# Fitting a minibinder to a peptidase M24 surface

An exposed protein strand poses two chemical problems: its backbone needs hydrogen-bond partners, and the mixed greasy and charged side chains around it need suitable neighbours. Here that surface belongs to a peptidase M24 domain-containing protein from an Atribacteria bacterium, and the binder has 65 residues.

Target sequence: MVVTCAERYGLIVNLSRLVHFGEIAEELMDKLRAVAKVDASFITNTRPGKKVVDIFQEGIRTYGEVGYPGEWKLHHQGGATGYEARDYIATSKINEVVQPNQAFAWNPSIKGVKSEDTIIVNETENEIITDDPEWPKVEVEYNGEKISRPGILVEG

Starting binder: MFNIRERFKKLRRDITKDSLVPLVDAILEERGYDLSYSSHDIEIRKSPGSVPVQITLRFIPRYRR

Here is the predicted structure of the unmutated complex.
């Protein structure tokens, strides 16, 4: 579906996927669940009328909640995408408001793992246009809602 | 019948931009995408040890870039 959405709107679309060969350590799975929860906070809060700076700050708080309070400083967290790879990047100073039908690609990172898909902000819900139902998922809970994010494809 | 795991198994530890592009193209074509309409940019980050290979895809409409 990702190509169809990109062709329909002329959007630049971003995603990241993780592949690991061999046994995966529980520490790495803990990091994956942590970064997935940060990503879930970004995606859930990216709704029409929300201030992007508030979404960014909630993601920062979530990094702390999951045990990695300084990791957000090492990479940008993502932002709006469309006719550029990022039309803008969310920062503590961003002065933007989420618009209906806008596309976002959040990409929170913790050393060794990353969570990144592109979403379209519909009026009633967000659509994850880069989702692949056959890719392994991890489930996280954010504010009482269960949200699936791409996991690690483990081979070997 | 999904075979993404089998395709990655054949690559094993030889994941590079050159080896991954044909795999991504094959997967997209299998899913019905017309690659002549779009292009993609692949970023691969490998680290020694126990961390996963990170594959970042940017899907770029040909008419804009």
């Amino acid at each position: 579906m990702v190509v169809t959405c990109a062709e329909r709107y002329g959007l630049i679309v971003n995603l990241s996927r993780l592949v690991h060969f061999g046994e995966i350590a529980e520490e790495l799975m803990d990091k994956l669940r942590a970064v997935a929860k940060v990503d879930a906070s970004f995606i859930t809060n990216t709704r029409p009328g929300k201030k992007v700076v508030d979404i960014f700050q909630e993601g920062i708080r979530t990094y702390g909640e999951v045990g990695y309070p300084g990791e957000w400083k090492l990479h940008h967290q993502g932002g709006a995408t469309g006719y550029e790879a990022r039309d803008y990047i969310a920062t503590s100073k961003i002065n933007e408001v989420v618009q209906p039908n806008q596309a976002f690609a959040w990409n929170p990172s913790i050393k060794g793992v990353k969570s990144e898909d592109t979403i379209i902000v519909n009026e009633t819900e967000n659509e994850i246009i880069t989702d692949d139902p056959e890719w392994p998922k991890v489930e996280v809970e954010y504010n009482g809602e269960k949200i699936s994010r791409p996991g690690i494809l483990v081979e070997g | 019948m999904f075979n993404i795991r089998e395709r990655f198994k054949k690559l094993r530890r030889d994941i590079t931009k050159d080896s991954l592009v044909p795999l991504v193209d094959a997967i997209l074509e299998e899913r019905g995408y017309d690659l002549s309409y779009s292009s993609h940019d692949i970023e691969i980050r490998k680290s020694p040890g126990s961390v996963p290979v990170q594959i970042t895809l940017r899907f770029i409409p040909r008419y804009r870039r």

Every structure and binding outcome here is a computer prediction, not a measurement.

Initially, the binder's second strand pairs with the target strand from Val13 to Val19, while its first helix lies against target Trp135 and Leu153. Each design makes substitutions in the template, meaning the best binder so far.

## Design 1: Phe8Met, Val51Thr, Pro52Leu

Claim: this variant binds better than the starting template. Agree or disagree?

Prediction: Agree, it binds much better and becomes the template.

Loop residue Val51 rests on target Gly112, whereas Thr51 hydrogen-bonds to target His20 and pairs backbones with Phe21, plausibly extending the strand pairing. Leu52 keeps proline's neighbours, target His20, Leu28 and Ile152. In the helix, Met8 retains only target Leu153. The binder shifts, settling its Met1 on target Pro133 and its Phe2 on target Leu15 and Ile129. No substitution can be credited alone.

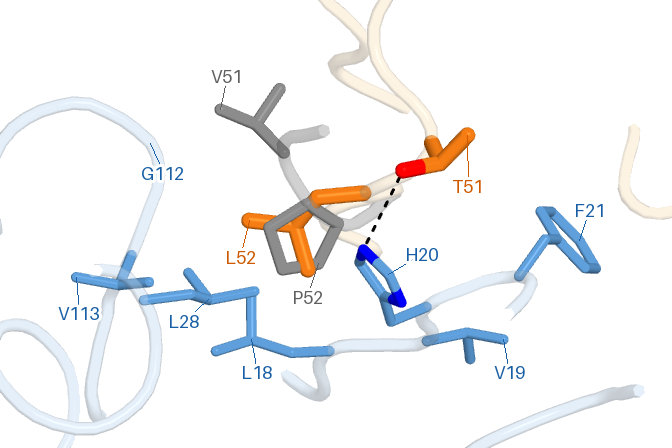
Pro52Leu and Val51Thr near target His20, Phe21 and Leu28, with old side chains gray, new ones orange and target residues blue. Dashes in these pictures mark polar contacts in a single prediction; only those that persist from model to model count as bonds in the text.

## Design 2: Asn3Asp, Arg5Lys, Tyr33Ile

Is this variant affinity-enhancing, affinity-reducing or neutral?

Prediction: Strongly affinity-reducing.

Helix residue Arg5 lies against target Glu134, Trp135, Pro136 and Leu153, but Lys5 merely grazes target Glu155, so positive charge alone seems insufficient. In the loops, Asp3 makes no lasting contact and Ile33 finds target Val3. The binder moves, losing its Met1 and Phe2 contacts.

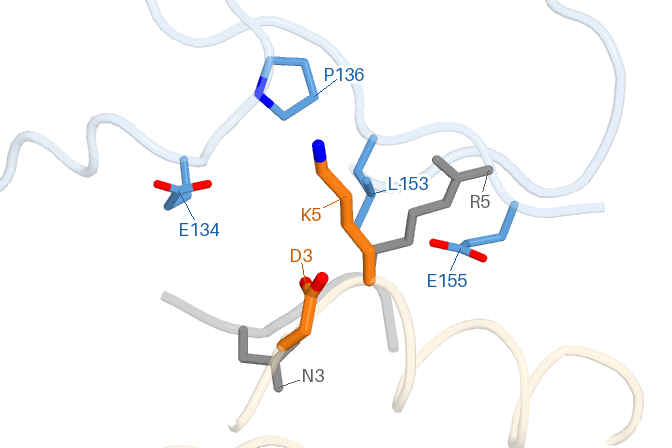
Arg5Lys and Asn3Asp with target Glu134, Pro136, Leu153 and Glu155, the old binder overlaid on the new pose.

## Design 3: Ile4Leu, Arg45Glu, Leu57Gly

Do these substitutions improve on the template's affinity?

Prediction: No, affinity is far poorer.

In the helix, Ile4 nestles against target Leu15 and Trp135, while Leu4 only brushes Trp135. Strand residue Gly57 still pairs backbones with target Leu15 but has no side chain to cover it. Both changes probably weaken hydrophobic packing. Binder position 45 hardly participates either way.

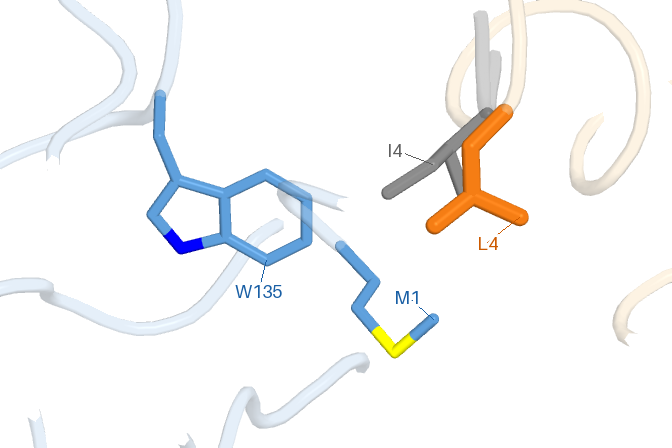
Ile4Leu with target Met1 and Trp135, the old binder overlaid on the new pose.

## Design 4: Met8Tyr, Gln54Arg, Leu57Met

How do these substitutions affect recognition of the target?

Prediction: Recognition suffers greatly.

On the strand, Arg54 adds a hydrogen bond to the target's Gly112 backbone, and Met57 reaches target Arg17 as well as Leu15. However, Tyr8 trades target Leu153 for Phe21, and the binder's Met1 and Phe2 let go. A displaced helix may outweigh the local gains.

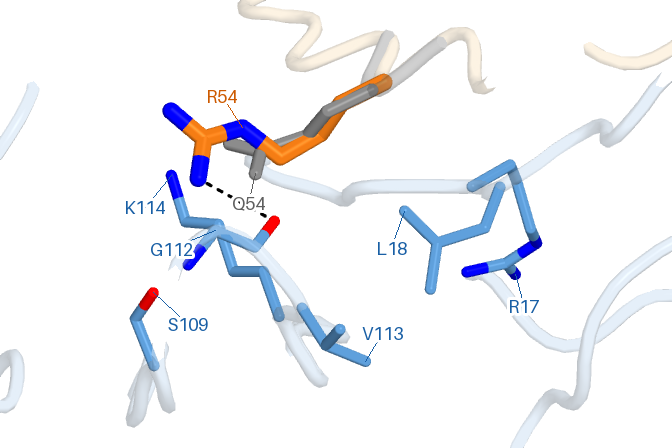
Gln54Arg near target Leu18, Gly112 and Lys114.

## Design 5: Arg5Asn, Met8Gln, Leu57Ile

What is the net effect on binding?

Prediction: A large net loss.

Ile57 preserves leucine's contacts with target Leu15, but neither Asn5 nor Gln8 holds the target steadily. Their polar amides seem poorly suited to the greasy patch around target Leu153, which both old side chains touch.

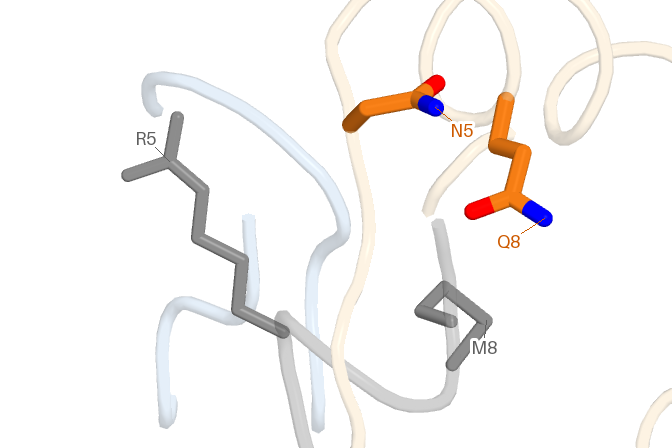
Arg5Asn and Met8Gln, the old binder overlaid on the new pose, with no target residue near enough to draw.

## Design 6: Met8Val, Tyr33Val, Phe59Asp

Would skipping this variant mean missing a better binder?

Prediction: No, binding declines sharply.

Val8 leaves target Leu153 for Phe21 and Glu155, and Val33 loses tyrosine's faint contacts. Asp59 maintains strand pairing with target Val13 and adds contacts with Ile12 and Asn14, but putting a charge beside hydrophobic residues may be costly.

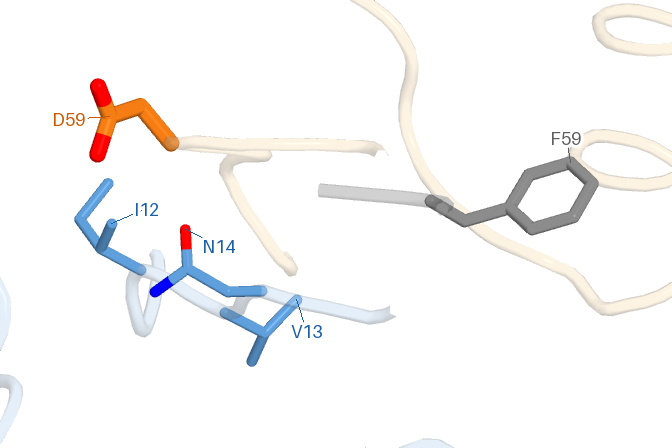
Phe59Asp beside target Ile12, Val13 and Asn14.

## Design 7: Arg13Trp, Arg58Phe, Arg62Ser

Claim: this variant outbinds the template. Agree or disagree?

Prediction: Disagree; it binds far worse.

In the template, loop residue Arg13 touches target Phe21 and hydrogen-bonds to the Gly156 backbone, strand residue Arg58 leans on target Ile12, and Arg62 is peripheral. The variant has no reliable pose, so its contacts cannot explain the loss.

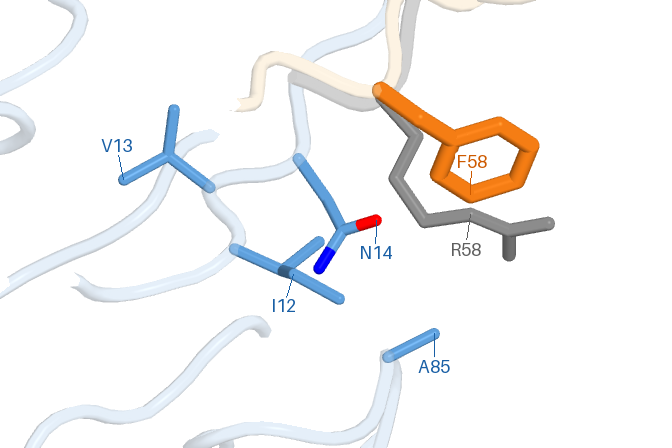
Arg58Phe with target Ile12, Val13, Asn14 and Ala85.

## Design 8: Thr56Ser, Phe59Leu

Would you class this pair as enhancing, reducing or neutral for affinity?

Prediction: Affinity-reducing.

Thr56 hydrogen-bonds to target Ser16 and Lys114, whereas Ser56 here holds only Ser16. Leu59 pairs with target Val13 as phenylalanine does. The binder also shifts and releases its Met1 and Phe2 contacts, which may matter more than either local change.

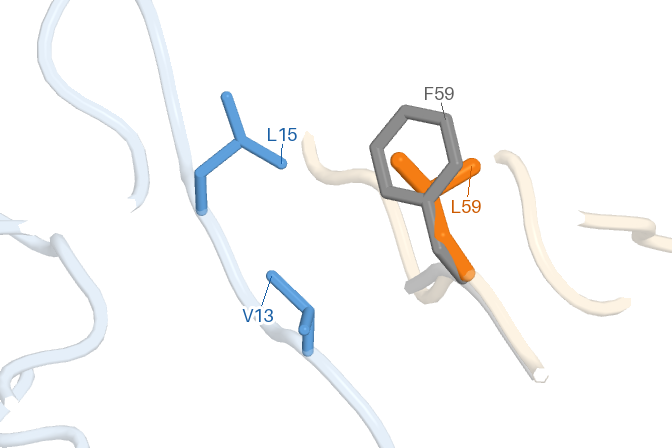
Phe59Leu near target Val13 and Leu15.

## Design 9: Ile15Leu, Leu57Gly

Does this pair give better affinity than the template has?

Prediction: No, much poorer affinity.

The template's loop residue Ile15 touches target Val19, and its Leu57 covers target Leu15. No dependable pose emerges for the variant. Glycine's flexibility and missing side chain could undermine the strand, although neither design containing Gly57 isolates it.

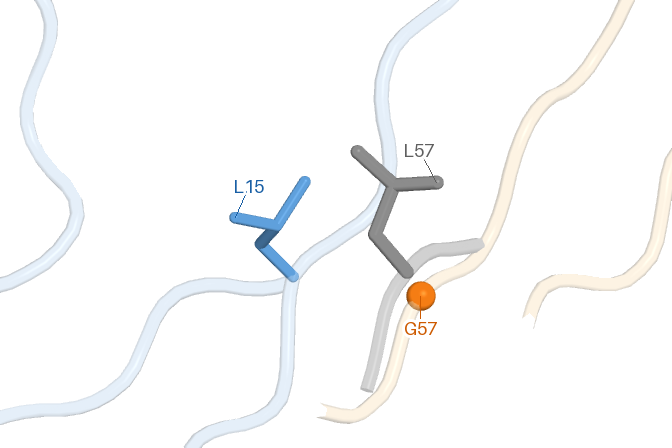
Leu57Gly beside target Leu15.

## Design 10: Arg5Tyr, Thr56Ser

What happens to recognition with this pair?

Prediction: Recognition improves, and this design becomes the template.

Tyr5 gives up arginine's hydrogen bond to the target's Glu134 backbone but keeps the packing against Glu134, Trp135, Pro136 and Leu153. A large, flat-ended side chain seems to suit this patch, charged or not. Ser56 now bonds to both target Ser16 and Lys114, and the binder's Phe2 gains target Val13. The two substitutions share the credit.

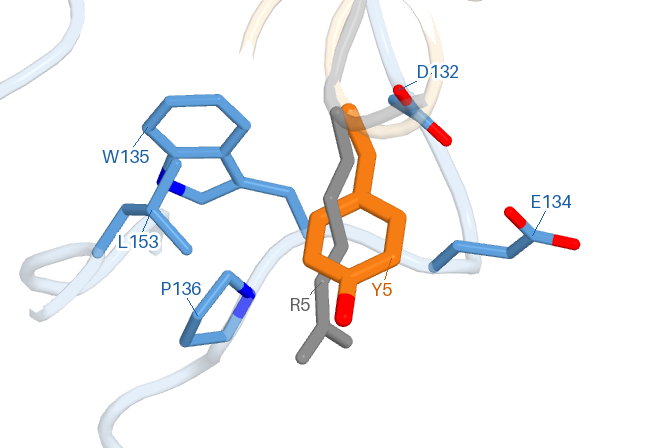
Arg5Tyr with target Asp132, Glu134, Trp135, Pro136 and Leu153.

## Design 11: Tyr5Asp, Lys9Asn, Leu57Lys

Do these substitutions bring a net gain, a net loss or no change in binding?

Prediction: A large net loss.

Asp5 and Asn9 abandon the helix contacts with target Leu153, and aspartate may be repelled by target Asp132 and Glu134. The binder adopts a different pose, with Lys57 pairing with target Val13 instead of Leu15, suggesting that the strand has slipped out of register.

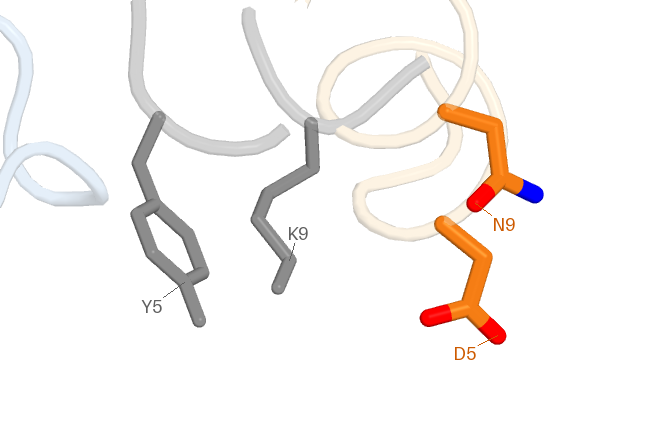
Tyr5Asp and Lys9Asn, the old binder overlaid on the new pose, with no target residue near enough to draw.

## Design 12: Thr51Val, Arg58Ser

If we leave this variant out, do we overlook a better binder?

Prediction: No, binding falls steeply.

Val51 keeps the backbone pairing with target Phe21 but lacks a hydroxyl for His20. Ser58 retains arginine's hydrogen bond to target Asn14 but no longer reaches Ile12. Either loss could contribute, as could the shift that frees the binder's Met1 and Phe2.

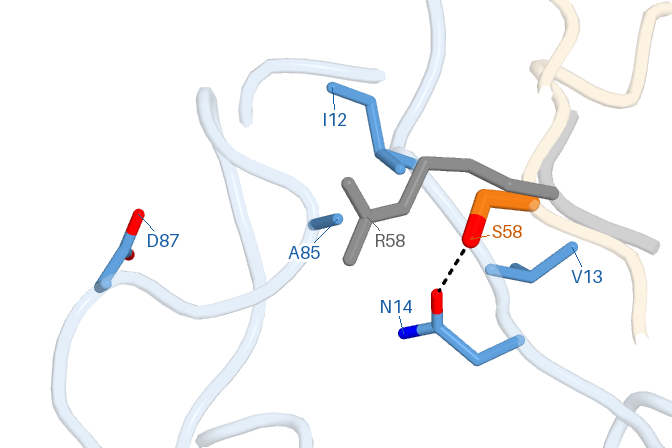
Arg58Ser near target Ile12, Val13 and Asn14.

## Design 13: Ser56Asp, Arg58Ile

Claim: this pair makes a better binder than the template. Agree or disagree?

Prediction: Disagree; it binds worse.

Asp56 forms a salt bridge with target Lys114 but also approaches the negative Glu116, which may cancel the benefit. Ile58 loses the hydrogen bond to target Asn14 and only skims Ile12.

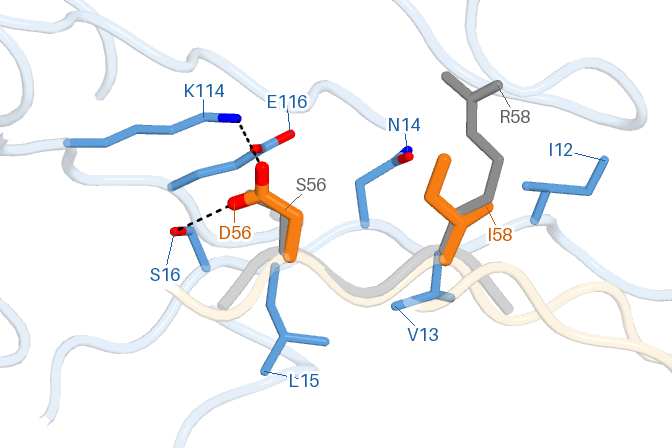
Ser56Asp and Arg58Ile with target Ile12, Asn14, Ser16, Lys114 and Glu116.

## Design 14: Tyr5Glu, Arg13Trp

Is the effect on affinity enhancing, reducing or neutral?

Prediction: Strongly affinity-reducing.

Neither new side chain finds a stable partner. Glu5 forfeits the patch around target Trp135, perhaps because of the acidic residues there, and Trp13 loses target Phe21 and Gly156. The binder's Phe2 moves over to target Phe21.

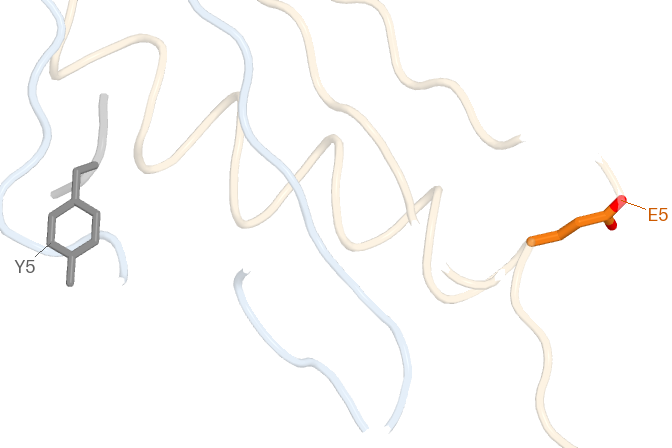
Tyr5Glu, the old binder overlaid on the new pose, with no target residue near enough to draw.

## Design 15: Arg13Pro, Arg58Ser, Phe59Leu

Is affinity better with these substitutions?

Prediction: No, it is far poorer.

Pro13 cannot donate arginine's hydrogen bond to target Gly156 and scarcely meets Phe21. Ser58 again misses target Ile12, while Leu59 packs against target Val13 rather than Leu15. Losing the reach of both arginines is a plausible cause.

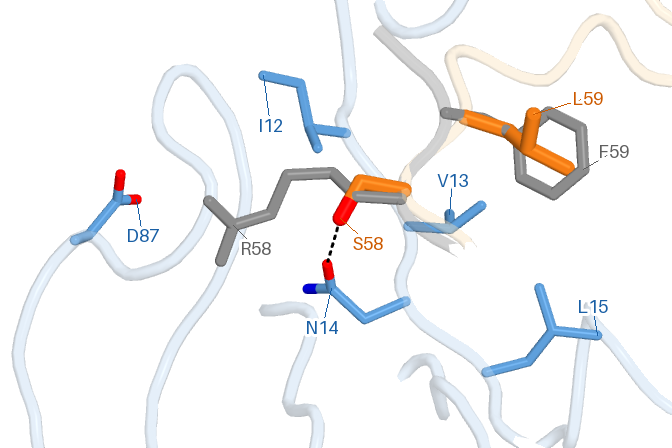
Phe59Leu and Arg58Ser with target Ile12, Val13, Asn14 and Leu15.

## Design 16: Ile55Val, Phe59Leu

How does this pair change recognition?

Prediction: Recognition improves, making this the template.

Val55 keeps isoleucine's backbone pairing with target Arg17, and Leu59 moves its side-chain contact from target Leu15 to Val13. Smaller hydrophobic groups may seat the strand more comfortably, but the contacts do not clearly explain the gain, and the binder's Phe2 and Ile4 even lose some. Leu59 also appears in designs 8 and 15, so its company seems to matter.

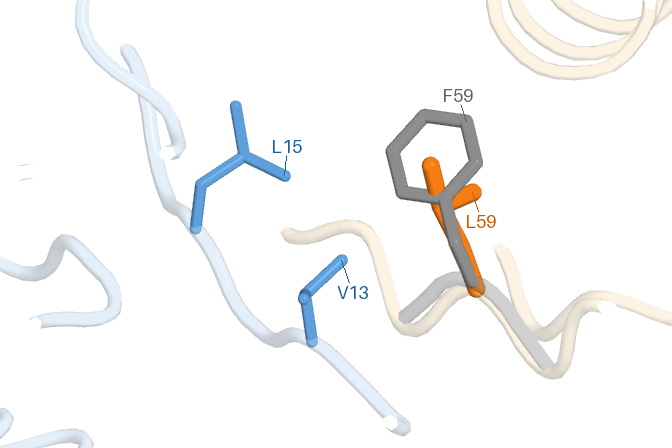
Phe59Leu beside target Val13 and Leu15.

## Design 17: Arg7Phe, Ser50Ala

What is the net result for binding?

Prediction: A large net loss.

Helix position 7 has no steady target partner before or after, and loop residue Ala50 adds only glancing contact with target His20, Phe21 and Glu23. These local changes explain little, though the binder's Met1 and Phe2 lose contacts.

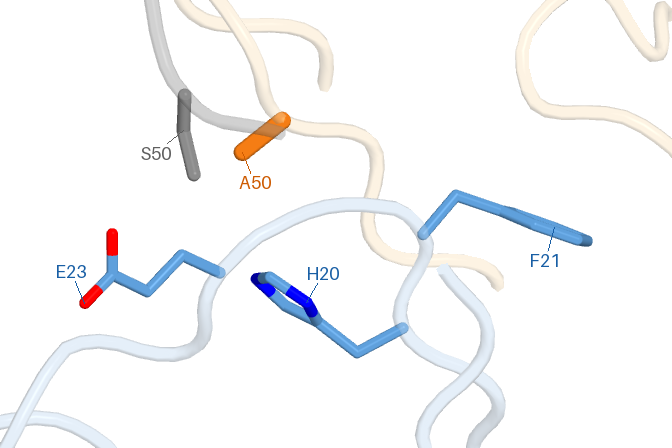
Ser50Ala with target His20, Phe21 and Glu23, the old binder overlaid on the new pose.

## Design 18: Gln54Ile, Arg58Glu

Would passing over this pair cost us a better binder?

Prediction: No, binding drops sharply.

Ile54 keeps target Leu18 but loses Lys114. Glu58 touches target Ile12, Asn14 and Ala85 without arginine's hydrogen bond to Asn14. Both positions may need reach combined with a hydrogen-bond donor. The pose also shifts, again loosening the binder's N-terminus.

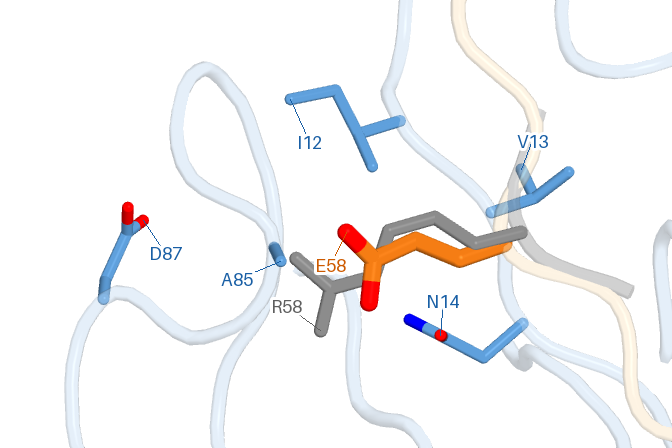
Arg58Glu with target Ile12, Asn14, Ala85 and Asp87.

## What this target wants

Design 16 is the best overall, with a confidently modelled interface and much better predicted binding than the start. It carries Arg5Tyr, Phe8Met, Val51Thr, Pro52Leu, Ile55Val, Thr56Ser and Phe59Leu.

Final binder: MFNIYERMKKLRRDITKDSLVPLVDAILEERGYDLSYSSHDIEIRKSPGSTLVQVSLRLIPRYRR

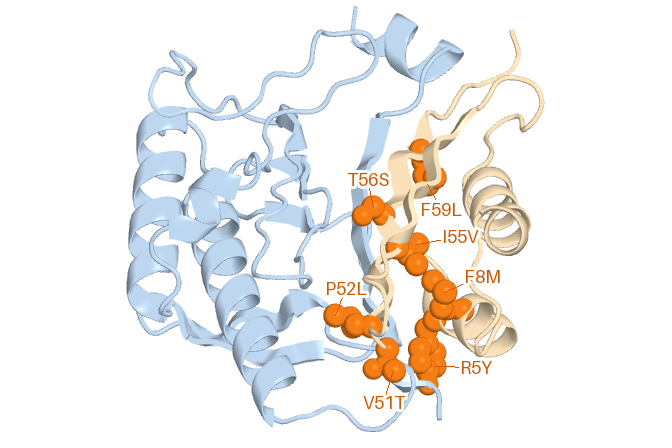
The final complex, with the target pale blue, the binder pale orange and side chains that differ from the start as orange spheres.

The predictions favor a binder strand, roughly positions 51 to 59, paired along the target from Phe21 to Val13. It does best with threonine at 51 for target His20, leucine at 52 for target Leu28 and Ile152, and moderate hydrophobic side chains at 55, 57 and 59. Between these, it favors glutamine at 54, a small hydroxyl at 56 for target Ser16 and Lys114, and arginine at 58 for target Ile12 and Asn14.

On the binder's helix, the predictions favor Ile4, Tyr5 and Met8 over target Trp135 and Leu153. They also favor keeping the binder's Arg13 against target Phe21 and Gly156, and its Met1 and Phe2 against target Pro133 and Leu15, contacts that many weaker designs lose.

The modelled results argue against acids or short polar groups at binder position 5, glycine or lysine at 57, and replacing arginine at 13 or 58. Because substitutions always come in groups here, these preferences remain inferences.